Engineer: The target is a PDZ domain-containing protein from Polyangiaceae, possibly just one domain of it: MSDVGSARRAKDELKAKISGEPWCVGIGVEREDGVGFIVRVSIRSGGADAARAVIPARIGGVLIKVIENDP

The starting binder is a nanobody: EVQLVESGGGVVQPGGSLRLSCAASGFTLSDYTTYWYRQAAGIERELIAYITSGGSTVYVDSVKGRFTISRDNSENTMYLQMNSLRAEDTGLYYCARRYRVIDVGGGHDTYEYHWGQGTLVTVSS

Here is the predicted structure of the unmutated complex.
């Protein structure tokens, strides 16, 4: 399972890549049962295709979960 | 932290009324579509109604004309007014916020929900 230290490093790497994008609302670390610590990215409605183009499924073995709020 | 807390459930006779409340914290209700679901014993939760961020409301056929969603943005609270209650309306009532999980690995997107704890409505003679 991914530990919080690995998740923080993955978050920082991803933030450097995407925090300036207009569709990116936020990036954080959270614990997910059965998985461990993950990185969660929140995106604006309509940003899913852009997010898919640039966000990998994992960084350093840490799962990246991308969330779009339901308008 | 996102939280939703339902209240206002109780025991009523058929034909009676109840007003349920859903108090939200950790997010602004009016920025999201928010939902009422109910669950009768032994079955899956079923959608009954929702209100969009723009204030549009949608109801399933079994509750149309009897149930009304409203929202008080100053209290960050959603309501469900339930009139003309029937025995089949008995169940645990949940409010929820839905979000889409975007699949970045070539699969299909899914939905996940933040649920409240539920408030029990019992309609009996």
């Amino acid at each position: 399972m991914s530990d919080v230290g690995s998740a923080r490093r993955a978050k920082d790497e991803l933030k450097a890549k995407i925090s300036g994008e207009p569709w990116c609302v936020g990036i954080g670390v959270e614990r997910e049962d059965g998985v461990g610590f993950i990185v969660r990215v929140s995106i604006r409605s309509g940003g899913a295709d852009a997010a898919r183009a640039v966000i990998p499924a994992r960084i350093g073995g840490v799962l990246i979960k991308v969330i779009e709020n339901d308008p | 932290e996102v939280q939703l807390v339902e209240s206002g459930g109780g025991v009523v006779q058929p034909g009676g009324s109840l007003r349920l409340s859903c108090a939200a914290s950790g997010f602004t209700l009016s920025d999201y579509t928010t939902y009422w679901y109910r669950q009768a014993a032994g079955i899956e939760r079923e959608l009954i109604a929702y209100i969009t961020s723009g204030g549009s409301t949608v109801y399933v056929d079994s509750v149309k004309g009897r149930f009304t969603i409203s929202r008080d943005n100053s209290e960050n609270t959603m309501y469900l007014q339930m009139n003309s209650l029937r025995a089949e309306d008995t169940g645990l009532y949940y409010c929820a916020r839905r979000y889409r999980v975007i699949d970045v690995g070539g699969g299909h997107d899914t939905y996940e929900y933040h649920w409240g704890q539920g408030t029990l409505v019992t309609v009996s003679s």

Where do they meet?

Analyst: The binder's CDR3 loop pairs backbone to backbone with the target strand running from Lys65 to Glu68, and reaches the target's helical Arg52 and loop residues Ile55 and Ala57. CDR1 meets the target's tail, Asn69 to Pro71. All structures and binding effects here are computed, not measured, and may be mistaken.

Engineer: Binder Thr52, in CDR2, has no stable contact. How would p.Thr52Ser change the interaction with the target?

Analyst: It likely wouldn't change it. Ser52 also makes no lasting contact, so the lost methyl group seems dispensable. The starting design remains the incumbent, the best so far.

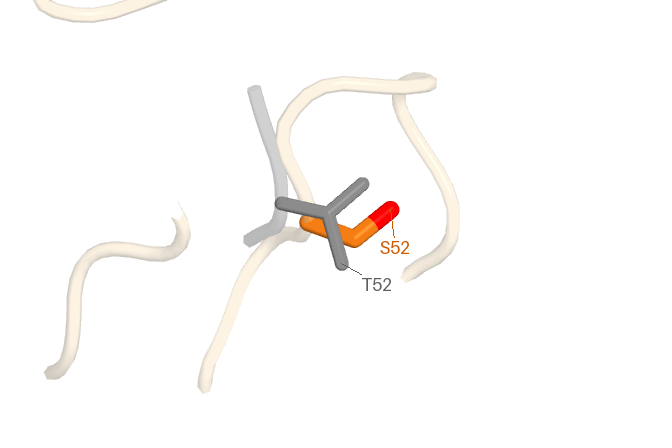
The p.Thr52Ser site, with the old side chain gray and the new orange; target residues, blue in close-ups, are too distant to appear. Only one of the repeated predictions is pictured each time, with dashes for its possible hydrogen bonds; the text counts only contacts that most of the models share.

Engineer: Binder Thr33 hydrogen-bonds with the target backbone at Asp70 and Pro71, and binder Arg97 grazes target Asn69. Does p.Thr33Tyr with p.Arg97His bring about stronger binding than the incumbent's?

Analyst: No, predicted binding roughly matches it, so neither is kept. Tyr33 rests against target Pro71, while His97 has no stable partner. The new packing may offset the lost hydrogen bonds.

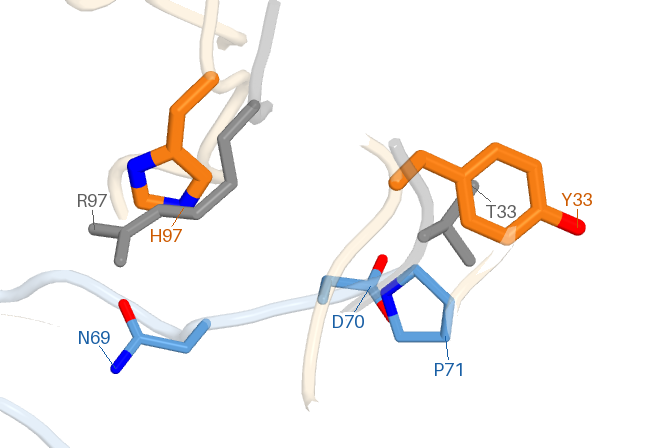
Mutations p.Thr33Tyr and p.Arg97His with target Asn69, Asp70 and Pro71.

Engineer: Binder Val104 nestles against target Ile55 and Ala57. Does p.Val104Tyr weaken binding?

Analyst: Yes, it is predicted to. No reliable pose emerges, so the new contacts are unknown, but an aromatic ring may be too large for this hydrophobic patch.

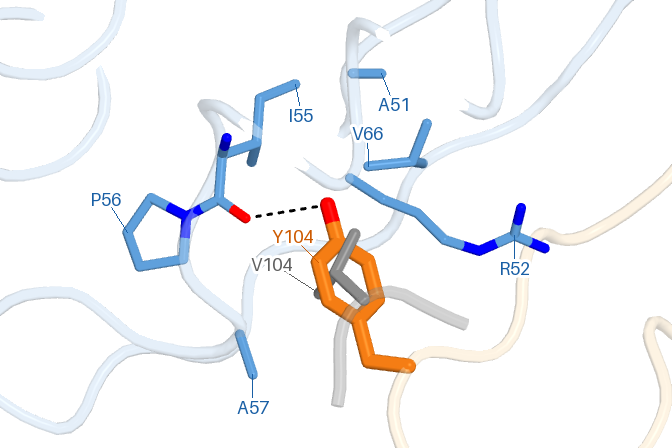
Mutation p.Val104Tyr with target Ile55, Ala57 and Val66.

Engineer: Binder Tyr99, in CDR3, lies against target Ile67. Could p.Tyr99Ala give a tighter hold?

Analyst: Yes, a tighter hold is predicted, and this design becomes the incumbent. Ala99 still touches target Ile67, but the binder shifts. Its Phe27 meets target Glu30 and its Asp31 forms a salt bridge with target Arg40, while its Tyr32 releases target Asn69. The smaller side chain probably lets CDR1 settle differently.

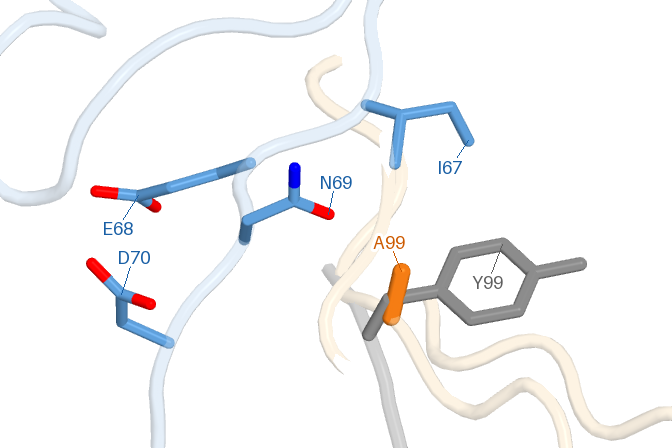
Mutation p.Tyr99Ala with target Ile67 through Asp70.

Engineer: Binder Tyr35 now brushes target Pro71, and binder Asp103 hydrogen-bonds through its backbone to target Arg52. Explain briefly how p.Tyr35Ala with p.Asp103Leu changes binding.

Analyst: It sharply erodes predicted binding. Ala35 has no lasting contact, and Leu103 only skims target Arg52. Losing the hydrogen bond and an acid near that arginine may hurt, though either mutation could be responsible.

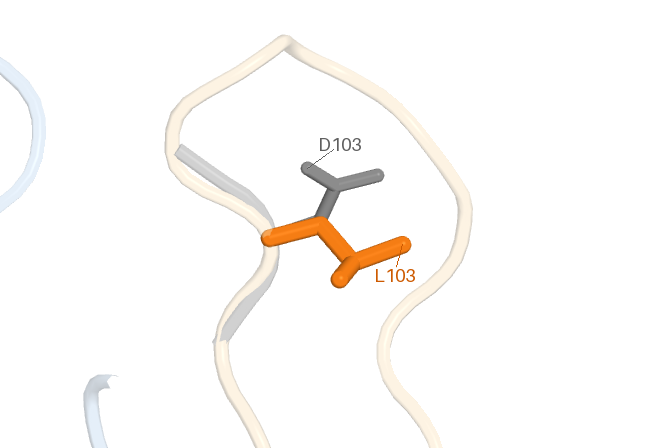
The p.Asp103Leu site, with no target residue near enough to draw.

Engineer: Binder Val58, in CDR2, has no regular target partner. Relative to the incumbent, is the p.Val58Leu design a tighter or a looser binder?

Analyst: Looser, by prediction. Leu58 has no partner either. Binder Phe27 leaves target Glu30, but the contacts offer no direct explanation.

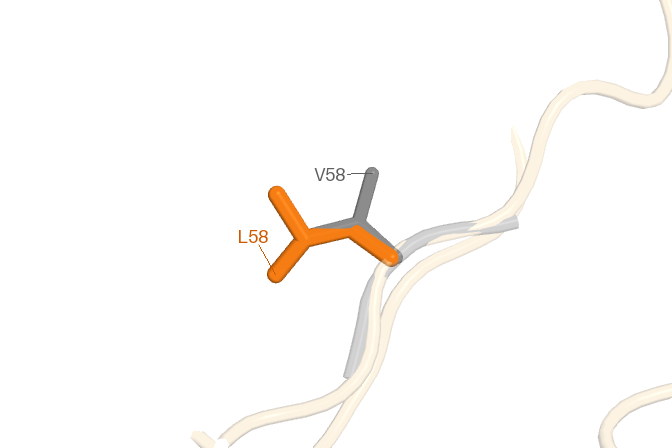
The p.Val58Leu site, with the old binder laid onto the new pose.

Engineer: Binder Ile102 sits among target Ala48, Arg52, Val66 and Glu68, pairing its backbone with that valine. How would p.Ile102Tyr change the interaction?

Analyst: It would be expected to weaken it greatly. The pose is uncertain, but tyrosine plausibly overfills the space between helix and strand and disturbs the backbone pairing.

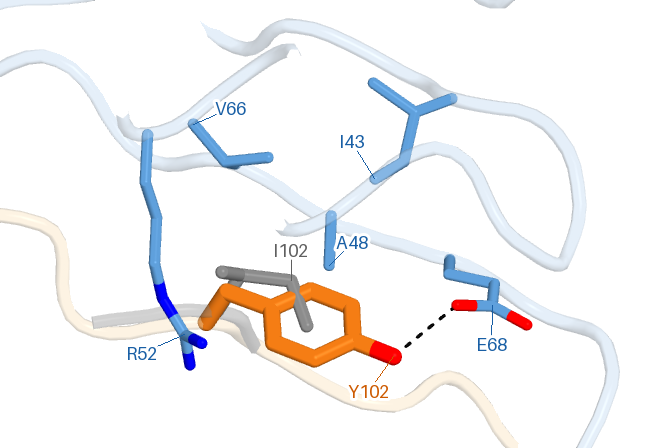
Mutation p.Ile102Tyr with target Ala48, Arg52, Val66 and Glu68.

Engineer: Neither Leu29, in the binder's CDR1, nor its Val58 steadily touches the target. Does p.Leu29Phe with p.Val58Leu bring about stronger binding?

Analyst: No, computed binding is about level with the incumbent, which stays. Neither new residue engages the target. Binder Tyr32 gains target Asn69 and Asp70 as binder Asp31 loses its bridge to target Arg40, perhaps an even trade.

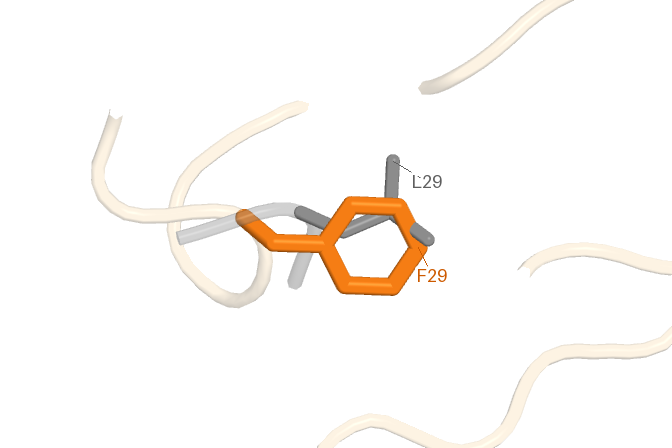
The p.Leu29Phe site, with the old binder superimposed on the new pose.

Engineer: Binder Thr52 now grazes target Asp70, and binder Glu112 forms a salt bridge with target Lys65 while lying near target Glu32. Does p.Thr52Ser with p.Glu112Lys weaken binding?

Analyst: Yes, severely, in the prediction. Ser52 loses touch, and Lys112 hardly meets target Lys65. Since p.Thr52Ser alone is neutral in the starting design, the likelier cause is the charge reversal, which replaces attraction with repulsion.

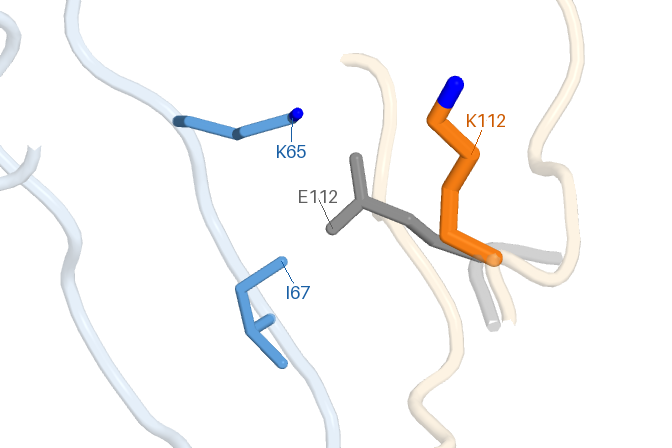
Mutation p.Glu112Lys with target Lys65 and Ile67.

Engineer: The binder's Val58 and its CDR3 residue Tyr113 both lack stable target contacts. Could p.Val58Leu with p.Tyr113Asp tighten the hold?

Analyst: Yes, the modelled hold is tighter, and both join Ala99 in the incumbent. Neither new residue contacts the target steadily, though binder Val104 regains target Ile55. Because p.Val58Leu alone fares worse, Asp113 appears to supply the benefit, for reasons the contacts leave unclear.

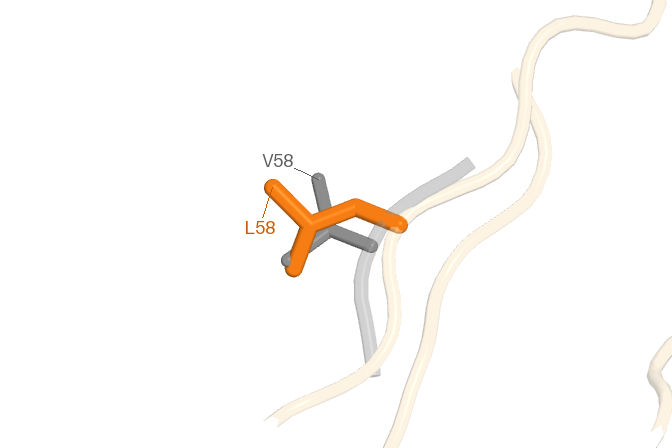
The p.Val58Leu site, with no target residue in drawing range.

Engineer: Binder Tyr32 now hydrogen-bonds to target Glu30 and leans on target Ile67, while binder Ile102 still lies between the target's helix and strand. How, briefly, does p.Tyr32Val with p.Ile102Asp change binding?

Analyst: It erodes predicted binding heavily, leaving no trustworthy pose. Burying a charge beside target Ala48 and Val66 is probably costly, although Val32 may contribute.

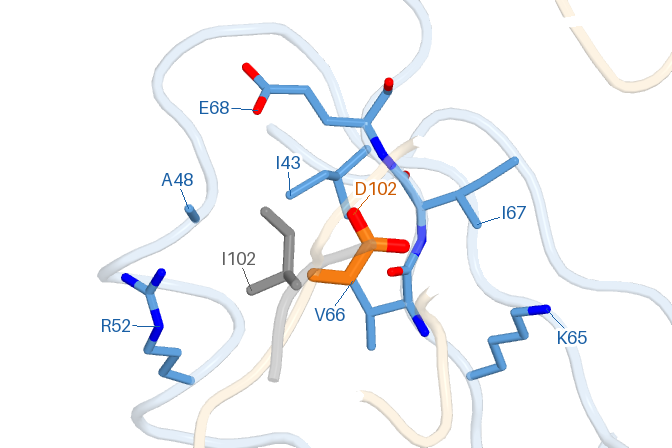
Mutation p.Ile102Asp, laid onto the earlier design's pose, with target Ala48, Arg52, Val66 and Glu68.

Engineer: Binder Tyr35 lightly touches target Asp70, and binder Asp109 forms a salt bridge with target Arg52. Is the design with p.Tyr35Lys and p.Asp109Tyr tighter or looser than the incumbent?

Analyst: Much looser, as modelled. Lys35 finds no steady partner, and Tyr109 only brushes target Ala48, Arg52 and Glu68. The missing salt bridge is a plausible cause, but the two mutations aren't separated.

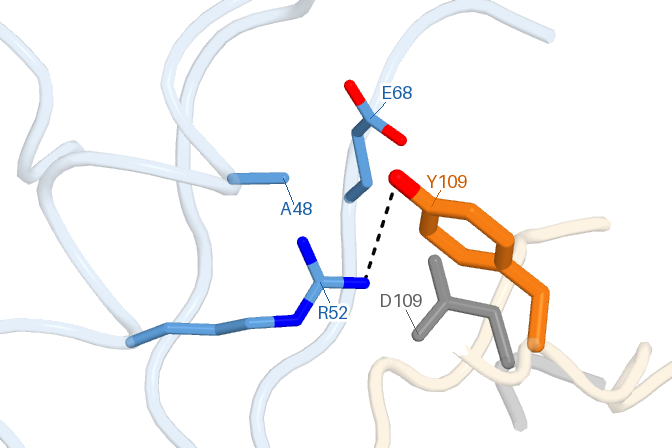
Mutation p.Asp109Tyr with target Ala48, Arg52 and Glu68.

Engineer: Binder Val104 now rests on target Ile55, Ala57 and Val66. How would p.Val104Trp change the interaction?

Analyst: It would weaken it greatly, the prediction says. Trp104 keeps those partners and adds target Arg52 and Pro56, so more contact need not mean a better fit. As with tyrosine here, the ring is probably too bulky.

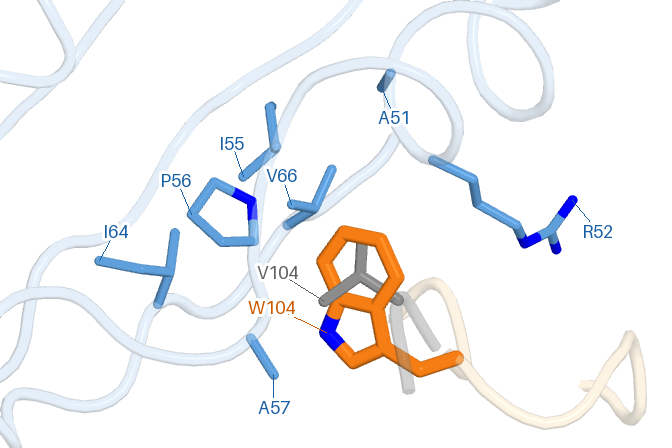
Mutation p.Val104Trp with target Arg52, Ile55, Pro56, Ala57 and Val66.

Engineer: Binder Thr52 skims target Asp70, and binder Asp113 has no lasting contact. Does p.Thr52Ser with p.Asp113Leu bring about stronger binding?

Analyst: No, predicted binding weakens drastically. Neither replacement holds on to the target. With serine neutral earlier, suspicion falls on losing Asp113, which might influence loop shape or overall charge.

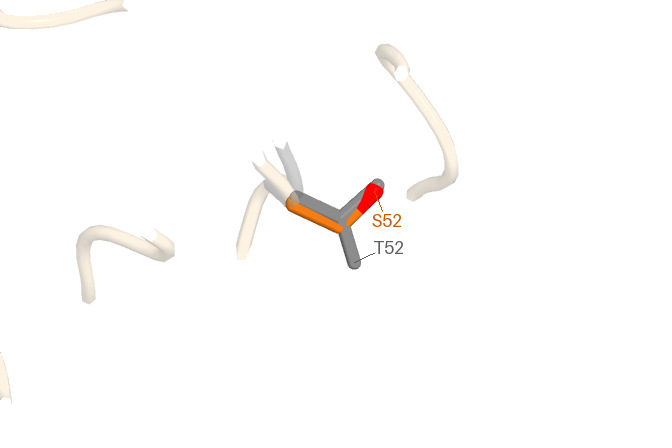
The p.Thr52Ser site, with the old binder overlaid on the new pose.

Engineer: Binder Tyr32 contacts target Glu30 and Ile67, and binder Thr52 still grazes target Asp70. Does p.Tyr32Leu with p.Thr52Ser weaken binding?

Analyst: No, it strengthens predicted binding, and both enter the incumbent. Leu32 lies against target Arg40, while Ser52 has no stable contact. Binder Phe27 returns to target Glu30, and binder Asp31 leaves that like charge and gains a backbone hydrogen bond to target Ser42. Leucine may seat CDR1 better, though it never appears alone.

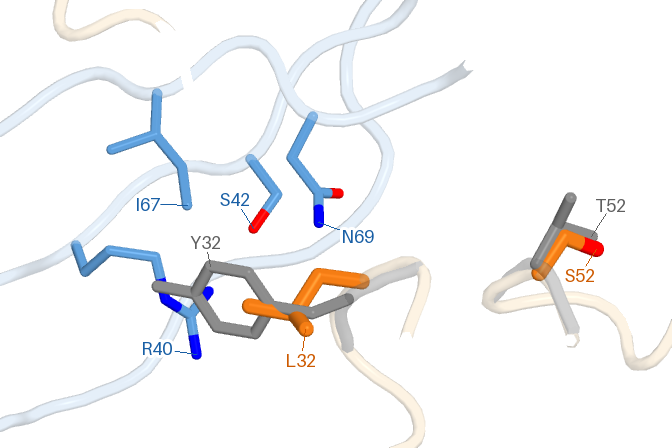
Mutations p.Tyr32Leu and p.Thr52Ser, the old binder laid onto the new pose, with target Arg40, Ser42, Ile67 and Asn69.

Engineer: Binder Asp109 pairs with the charge of target Arg52, while binder Asp113 remains without a target partner. Could p.Asp109Ser with p.Asp113Thr give a tighter hold?

Analyst: No, a far looser hold is expected. Ser109 scarcely reaches target Arg52, Thr113 makes no steady contact, and binder Asp31 loses its bridge to target Arg40. Removing either acid could account for the drop.

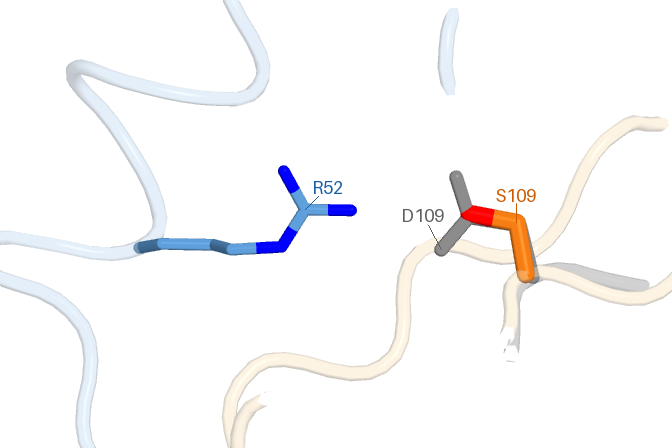
Mutation p.Asp109Ser with target Arg52.

Engineer: Binder Ala99 sits against target Ile67 and Asn69. Explain how p.Ala99Trp changes binding.

Analyst: It erodes computed binding steeply. Trp99 keeps both partners and reaches target Arg40, but hydrogen bonds vanish between binder Thr33 and target Asp70 and between binder Arg98 and target Asn69. Like the original tyrosine, a large ring probably keeps its neighbours from seating well.

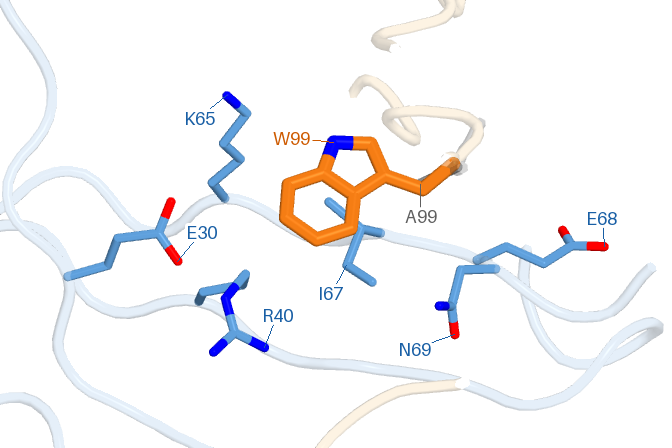
Mutation p.Ala99Trp with target Arg40, Ile67 and Asn69.

Engineer: Which design is best overall?

Analyst: The one carrying p.Tyr32Leu, p.Thr52Ser, p.Val58Leu, p.Tyr99Ala and p.Tyr113Asp, predicted to bind far better than the start: EVQLVESGGGVVQPGGSLRLSCAASGFTLSDLTTYWYRQAAGIERELIAYISSGGSTLYVDSVKGRFTISRDNSENTMYLQMNSLRAEDTGLYYCARRARVIDVGGGHDTYEDHWGQGTLVTVSS

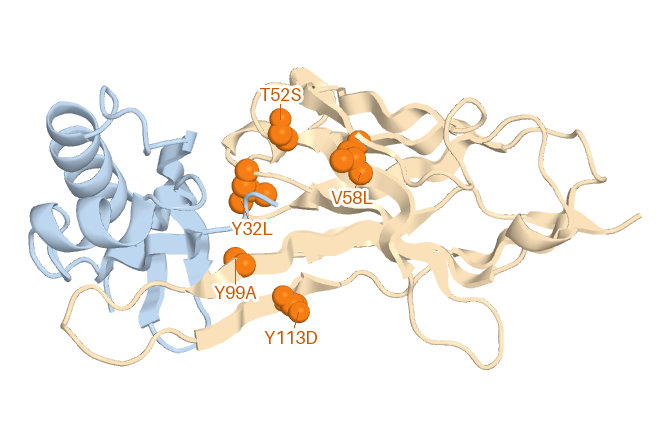
The final complex, target pale blue and binder pale orange, with side chains that differ from the start as orange spheres.

Engineer: What does this target want from a binder?

Analyst: The predictions favor a CDR3 whose Arg100 and Ile102 pair their backbones with target Glu68 and Val66. They favor aliphatic side chains along that loop: a small Ala99 over target Ile67, Ile102 between helix and strand, and a compact Val104 against target Ile55 and Ala57.

Around this core, they favor acids facing the target's basic residues: binder Asp31 with target Arg40, binder Asp109 with target Arg52, and binder Glu112 with target Lys65. The binder's Leu32, Tyr35, Asp103 and Asp113 also look worth keeping, although that evidence, like that for Asp109 and Glu112, comes from paired mutations, and Asp113 has no steady target contact.

They disfavor large aromatic rings at binder positions 99, 102 and 104, even when these add contacts, and probably also a charge at 102, a positive residue at 112, and the loss of the other CDR3 acids at 103, 109 and 113.